Scientist: The target is holo-[acyl-carrier-protein] synthase from Oceanospirillaceae: MAVVSETTLPEAFSGVSGIVGIGTDLLDSARIEKAYQRHGERLVKRFLTPAEQQVWQQRGQSINYLAKRYAAKEALAKSLGTGIAKGIGFQQLEVLNDPQGAPMVNLYGAALEKMQQLGGRQALISLSDEGNWIQAFAVLSA

The starting design is an 89-residue minibinder: SREEEERLKRKIRKLLRQIADFFGKDAHELLDRIDALEPFSADDYFLVLEIFFEQFQKRFPGDTPEEREVRRSYREVKREYEEFRRRNQ

Modelled complex:
């Protein structure tokens, strides 16, 4: 397990390269489909930011899109050392795409503060799927 | 030495790419972005490897020749990493 005690406080050199957090999530997307069947758009509004909801609508209300964002946010929260807990929630962990289609991460509120405390400058994410399985990897870089 | 560290990093990167083959192009793209950042240490790359390998073991617990090769390579790289750490104490 990576211990981040050396990276808990910003220093004058906090922008030096390095990995300050890593998180993963492996998800069966059928669980997300079942939850969506039960709760509908209430689930979507809980998991997705307004910007993500716009993309979700443009993509035909894709269960795959929803499941990928859920897995990504779990991985990101784990990379912060907390998981979805301690004031860090789904609305603070936004995953969109740049014009090239690569994932683009925006952190807000307590999530942003936590990344800054760790000395992180950016978050990188990978989202893979095969069948119902979605694998997320999140890396926080100084 | 720097040459020892660069050789170890190359071995770790190679193994990361073998593992990424099992996860698909998005894993390769993440590794591309990591490689493009400021030079990471062998310690940083080994940390990434530990996490990738952990997920590989959970997702691909089988015994195909390709899976066995990943596990064999991991043991070799881990031994080399530990030796590198001792030499740089």

How does it sit?

Colleague: Its helices lie across the target's strands. Binder Phe23, Ile51, Phe52 and Gln55 gather around target Phe137, while binder Asp26 and Ala27 make backbone hydrogen bonds to target Ser126. Binder Phe40 and Asp44 rest against the target loop around Ile19. These structures are predictions, and every change in binding is computed from them, not measured.

Scientist: Take that as the working design. What does the binder replacement Glu38Met do?

Colleague: Glu38 sits in a loop with no lasting target contact. The step is predicted to be deleterious, and the variant cannot be placed reliably. The contacts don't explain why.

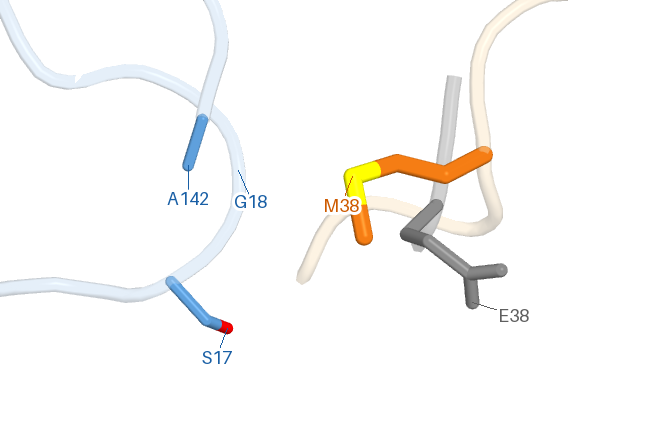
Glu38Met near target Ser17 and Gly18, with the old side chain gray, the new one orange and target residues blue. These views use one predicted model apiece and draw its polar contacts as dashes; the text goes by what most predictions agree on, which may be fewer bonds.

Scientist: And Gln55Val, in helix 3?

Colleague: Gln55 hydrogen-bonds to target Thr24 and Gln135 and lies against both and Phe137. Valine scores above it and enters the working design. It keeps that packing without the hydrogen bonds, suggesting that a compact nonpolar group suits this patch. Other contacts shift: binder Leu30 reaches target Phe137, for instance, while binder Phe23 loses a backbone bond to target Ser128.

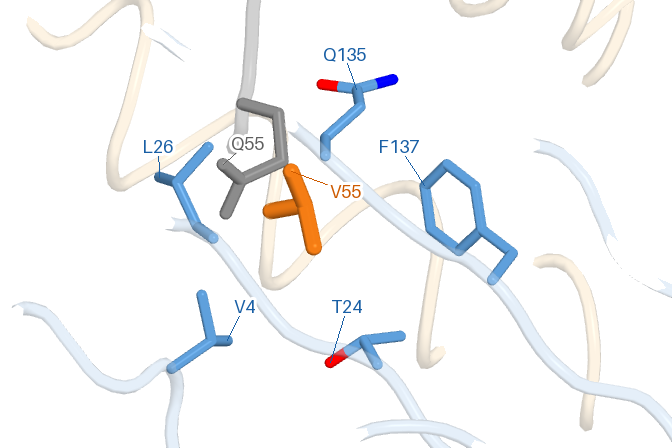
Gln55Val with target Thr24, Gln135 and Phe137.

Scientist: What about Asp26Trp, in helix 2?

Colleague: Besides its backbone bond, Asp26 touches target Leu127 and Ser128. This step scores far below the working design. No dependable binding arrangement emerges, perhaps because the indole is too bulky so close to the strand.

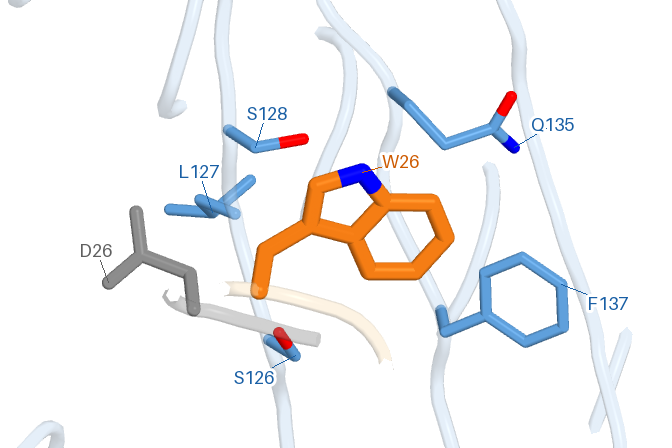
Asp26Trp with target Ser126, Leu127 and Ser128.

Scientist: How does Ile34Val/Asp44Trp fare?

Colleague: Ile34 in helix 2 grazes target Leu124 and Val139, and Asp44 in helix 3 hydrogen-bonds to target Ser17 and the backbone of Gly18 and Ile19. The pair is predicted to be strongly deleterious, leaving the placement uncertain. Losing those loop bonds is a plausible cause, though neither replacement is isolated.

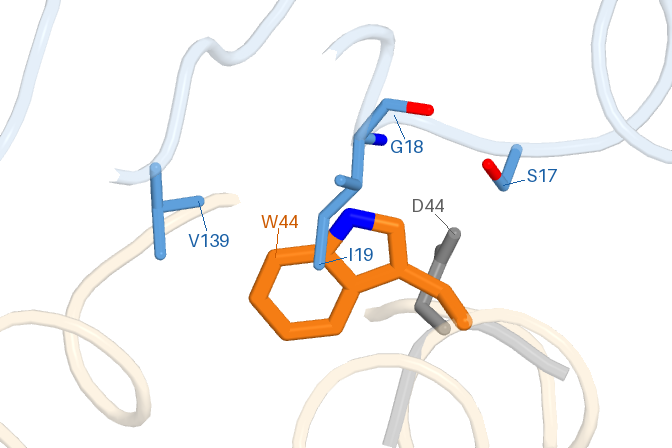
Asp44Trp, laid onto the earlier pose, with target Ser17, Gly18 and Ile19.

Scientist: And Arg33Val/Ile34His?

Colleague: Arg33 leans on target Leu124, which Ile34 also brushes. The variant falls far below the working design, with no trustworthy pose. Valine may be too short to cover the leucine, or histidine too polar for its surroundings.

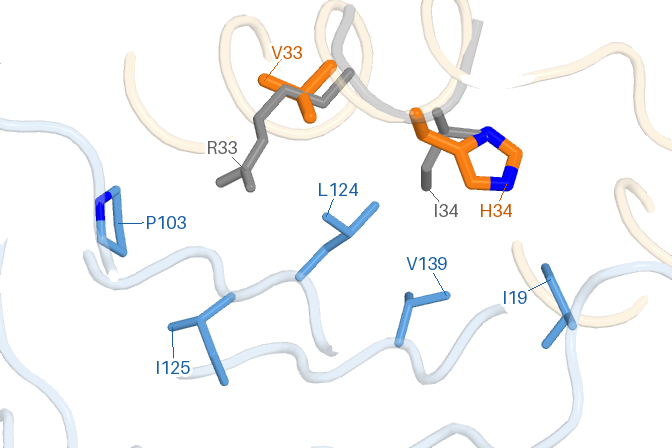
Arg33Val/Ile34His, laid onto the earlier pose, with target Pro103, Leu124 and Val139.

Scientist: What of Lys58Val/Arg59Tyr, in helix 3?

Colleague: Lys58 just reaches target Leu26. Arg59 lies against that leucine, forms a salt bridge with target Glu130 and hydrogen-bonds to Gln135. The predicted effect is strongly deleterious, and the new contacts are unclear. Tyrosine cannot supply the salt bridge, which may account for part of the loss.

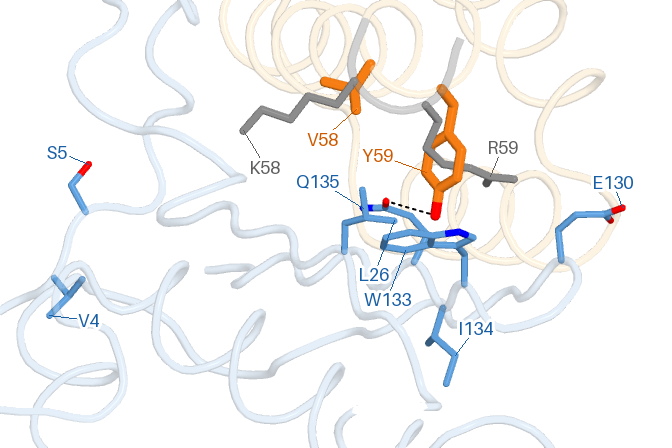
Lys58Val/Arg59Tyr with target Leu26, Glu130 and Gln135.

Scientist: In the same helix, Val48Trp/Ile51Asn?

Colleague: Both original residues contact target Ile22, and Ile51 also meets Thr24 and Phe137. This scores far below the working design and cannot be positioned confidently. Tryptophan could crowd the hydrophobic patch, while asparagine could bury an unpaired amide there.

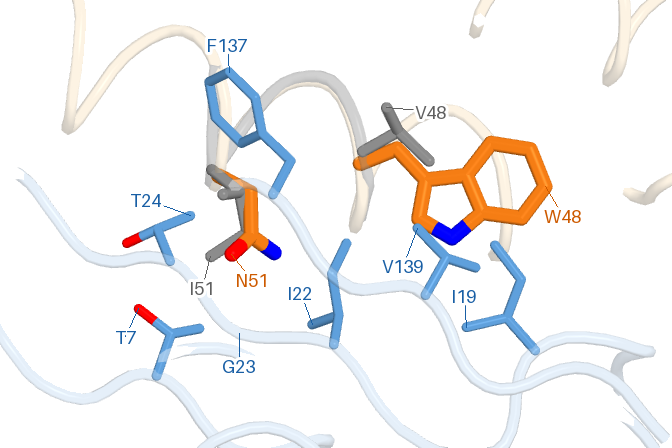
Val48Trp/Ile51Asn, laid onto the earlier pose, with target Ile22, Thr24 and Phe137.

Scientist: What happens with Tyr81Glu?

Colleague: Tyr81, in helix 4, has no consistent target partner. Glutamate is predicted to be deleterious. It finds no partner either, but binder Leu30 loses target Phe137, so the effect may be indirect, through the binder's own packing.

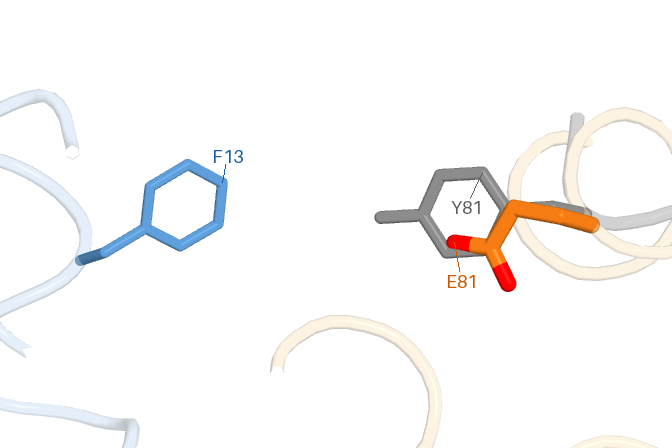
Tyr81Glu with target Phe13.

Scientist: And Asp26Glu?

Colleague: Asp26 still lies along target Ser126, Leu127 and Ser128. The replacement is predicted to be beneficial and joins Val55 in the working design. Glutamate makes the same contacts, so they don't explain the gain; its extra methylene might position the charge more comfortably.

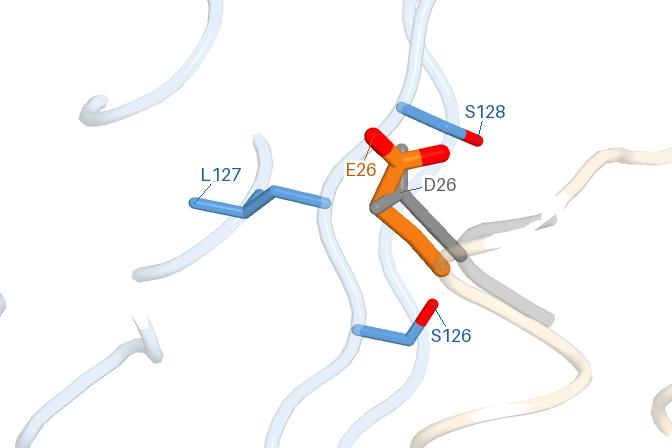
Asp26Glu with target Ser126, Leu127 and Ser128.

Scientist: How about Ile34Val/Leu47Asn?

Colleague: Both contact the target lightly, Ile34 at Leu124 and Val139, and Leu47 in helix 3 at Ile22. The step scores far below the working design. Val34 still grazes Leu124 and Asn47 still grazes Ile22, while binder Leu30 gains target Val139. Such small shifts hardly explain the drop. Asparagine, a poor helix former, may unsettle the binder itself.

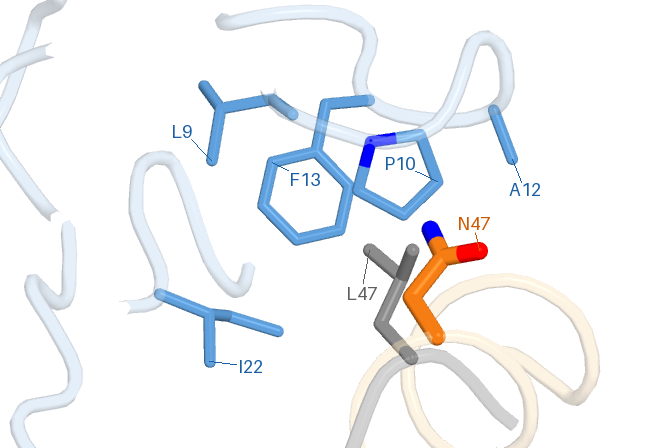
Leu47Asn with target Leu9, Phe13 and Ile22.

Scientist: What does Ala27Gln do in helix 2?

Colleague: Ala27 now only skims target Ser126. Glutamine scores below it. It hydrogen-bonds to Ser126 and reaches target Phe137, but binder Leu30 and Ile51 lose that ring, and binder Glu26 loses target Ser128. The added contacts seem to displace more useful ones.

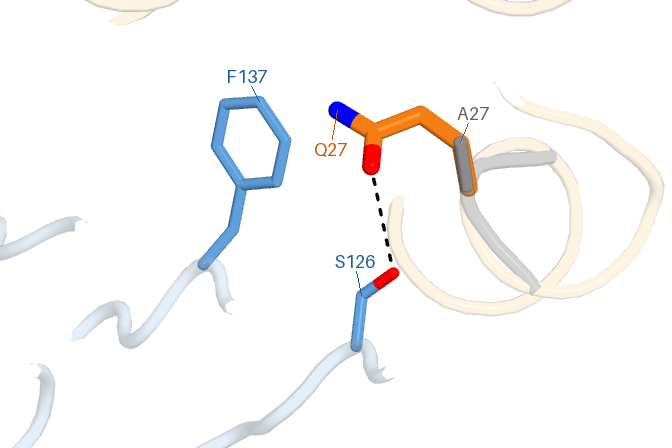
Ala27Gln with target Ser126 and Phe137.

Scientist: And Arg33Leu?

Colleague: Arg33 still rests on target Leu124. Leucine is predicted to be strongly deleterious, with no reliable pose. Like the earlier variant containing Val33, this suggests that arginine's length or charge matters, even beside a nonpolar partner.

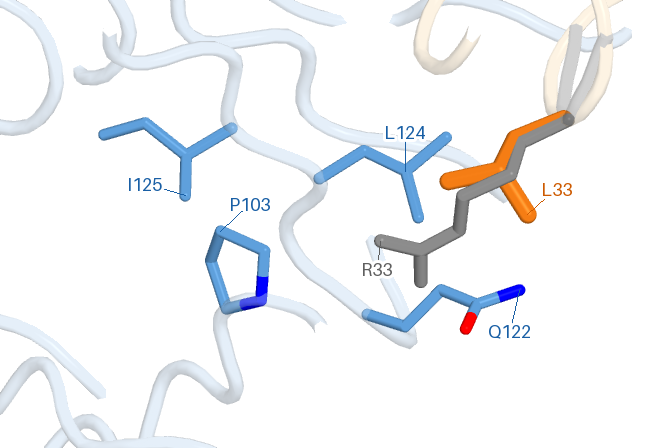
Arg33Leu with target Pro103, Gln122 and Leu124.

Scientist: What about Phe23Leu/Ile34Met?

Colleague: Phe23, in helix 1, sits against target Gln135 and Phe137, and Ile34 retains its light contacts. The pair scores above the working design, and both are carried forward. Leu23 keeps the packing and adds a backbone hydrogen bond to Gln135, while Met34 brushes target Ile19 and Leu124. Binder Leu30 trades target Phe137 for Val139. The smaller leucine may allow a closer approach, but either replacement could be responsible.

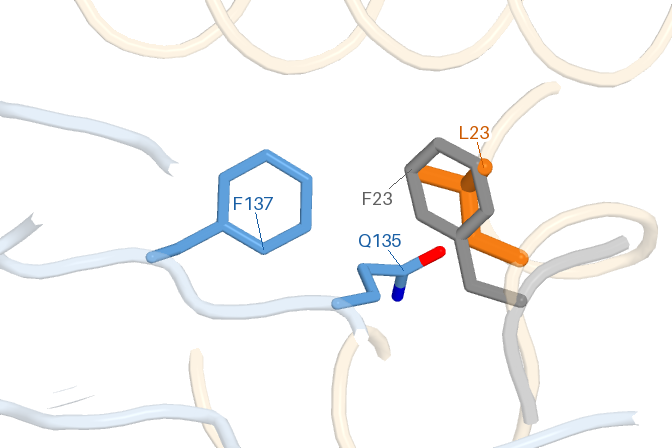
Phe23Leu with target Gln135 and Phe137.

Scientist: How does Glu38Gly/Ile51Ala compare?

Colleague: Glu38 now faintly contacts target Ser17, and Ile51 covers target Ile22, Thr24 and Phe137. This step is predicted to be beneficial and becomes the working design. Gly38 has no persistent contact, Ala51 keeps Ile22 and Phe137, and binder Arg59 loses target Trp133. Alanine might seat the helix better, or glycine might relax the loop; their effects can't be separated.

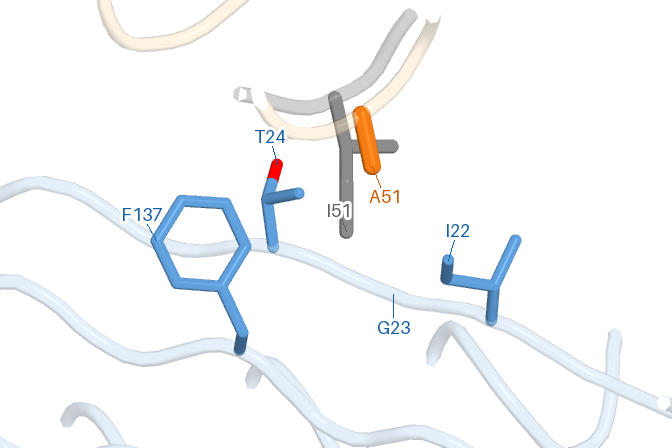
Ile51Ala with target Ile22, Thr24 and Phe137.

Scientist: And Leu30Ile/Phe52Met?

Colleague: Leu30, in helix 2, nestles among target Leu124, Ser126 and Val139, and Phe52, in helix 3, meets target Phe137. The variant scores below the working design. Those contacts survive and Ile30 adds target Ile125, but binder Ala51 loses Phe137. Branching nearer the backbone or losing the aromatic ring could disturb the fit.

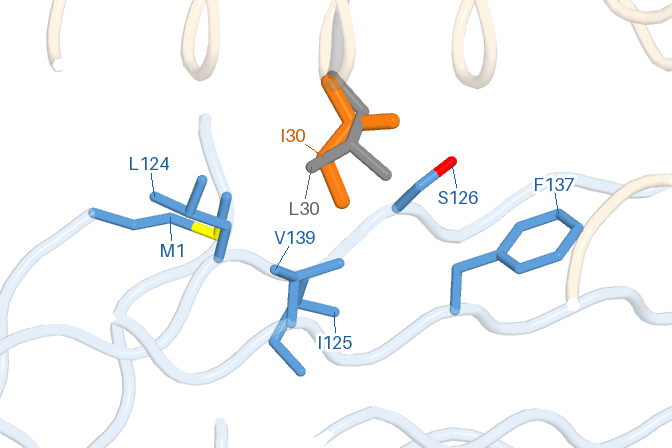
Leu30Ile with target Leu124, Ile125, Ser126 and Val139.

Scientist: What of Leu30Arg?

Colleague: It replaces the same leucine, between target Leu124 and Val139, and is predicted to be strongly deleterious. No clear binding mode remains, probably because burying a charge on this largely nonpolar surface is costly.

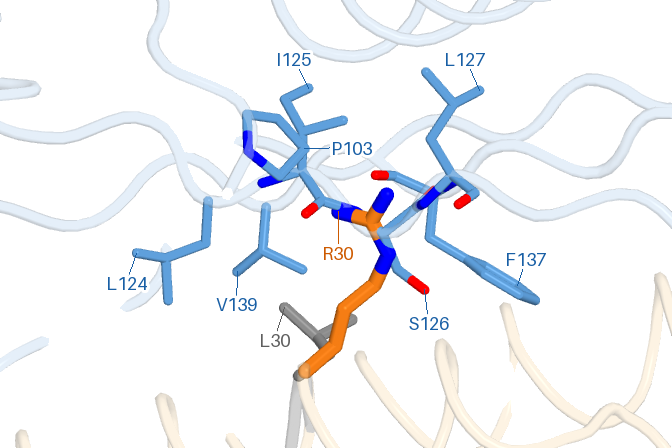
Leu30Arg, laid onto the earlier pose, with target Leu124, Ser126 and Val139.

Scientist: And Leu23Thr/Asp44Leu?

Colleague: Leu23 engages target Gln135 and Phe137, while Asp44 touches target Gly18 and Ile19 and bonds to the latter's backbone. Together the replacements score far below the working design, with placement unresolved. Threonine offers less nonpolar surface and leucine's side chain cannot hydrogen-bond, so either could hurt.

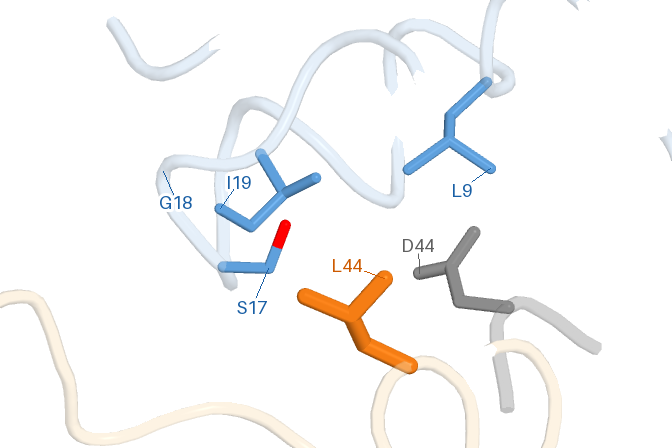
Asp44Leu with target Ser17, Gly18 and Ile19.

Scientist: What does Glu54Gln do?

Colleague: Glu54, in helix 3, only grazes target Thr24. The step is predicted to be neutral, so the working design stays. Glutamine makes the same slight contact, suggesting that the charge matters little here.

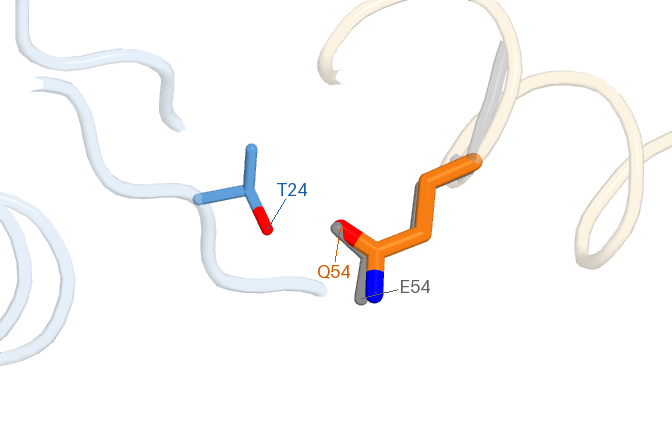
Glu54Gln with target Thr24.

Scientist: Which design ranks highest overall?

Colleague: The one carrying Phe23Leu/Asp26Glu/Ile34Met/Glu38Gly/Ile51Ala/Gln55Val, which scores far above the start and has a confidently predicted interface: SREEEERLKRKIRKLLRQIADFLGKEAHELLDRMDALGPFSADDYFLVLEAFFEVFQKRFPGDTPEEREVRRSYREVKREYEEFRRRNQ

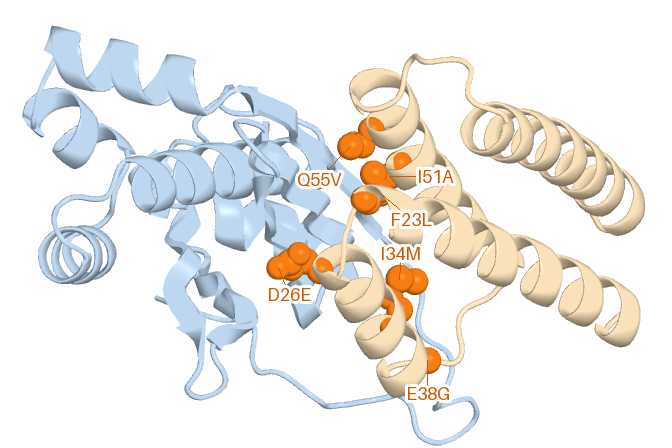
The final complex, with the target pale blue, the binder pale orange and side chains that differ from the start as orange spheres.

Scientist: So what does this target want from a binder?

Colleague: The predictions favor closely fitted nonpolar side chains over its strands: binder Leu23, Val48, Ala51, Phe52 and Val55 on the patch around target Ile22 and Phe137, and binder Leu30 against target Leu124 and Val139. Around these they favor polar binder residues: Glu26 along target Ser126, Arg33 over target Leu124, Asp44 bonded to the target loop, and Arg59 near target Glu130 and Gln135. Preferences drawn from paired replacements are less certain.

They disfavor charge at binder position 30, a bulky ring at 26, a longer side chain at 27 and shorter nonpolar residues at 33. Variants that put asparagine at 47 or 51, or give up Asp44 or Arg59, also rank poorly. Fit across the strands appears to count for more than an extra side-chain hydrogen bond.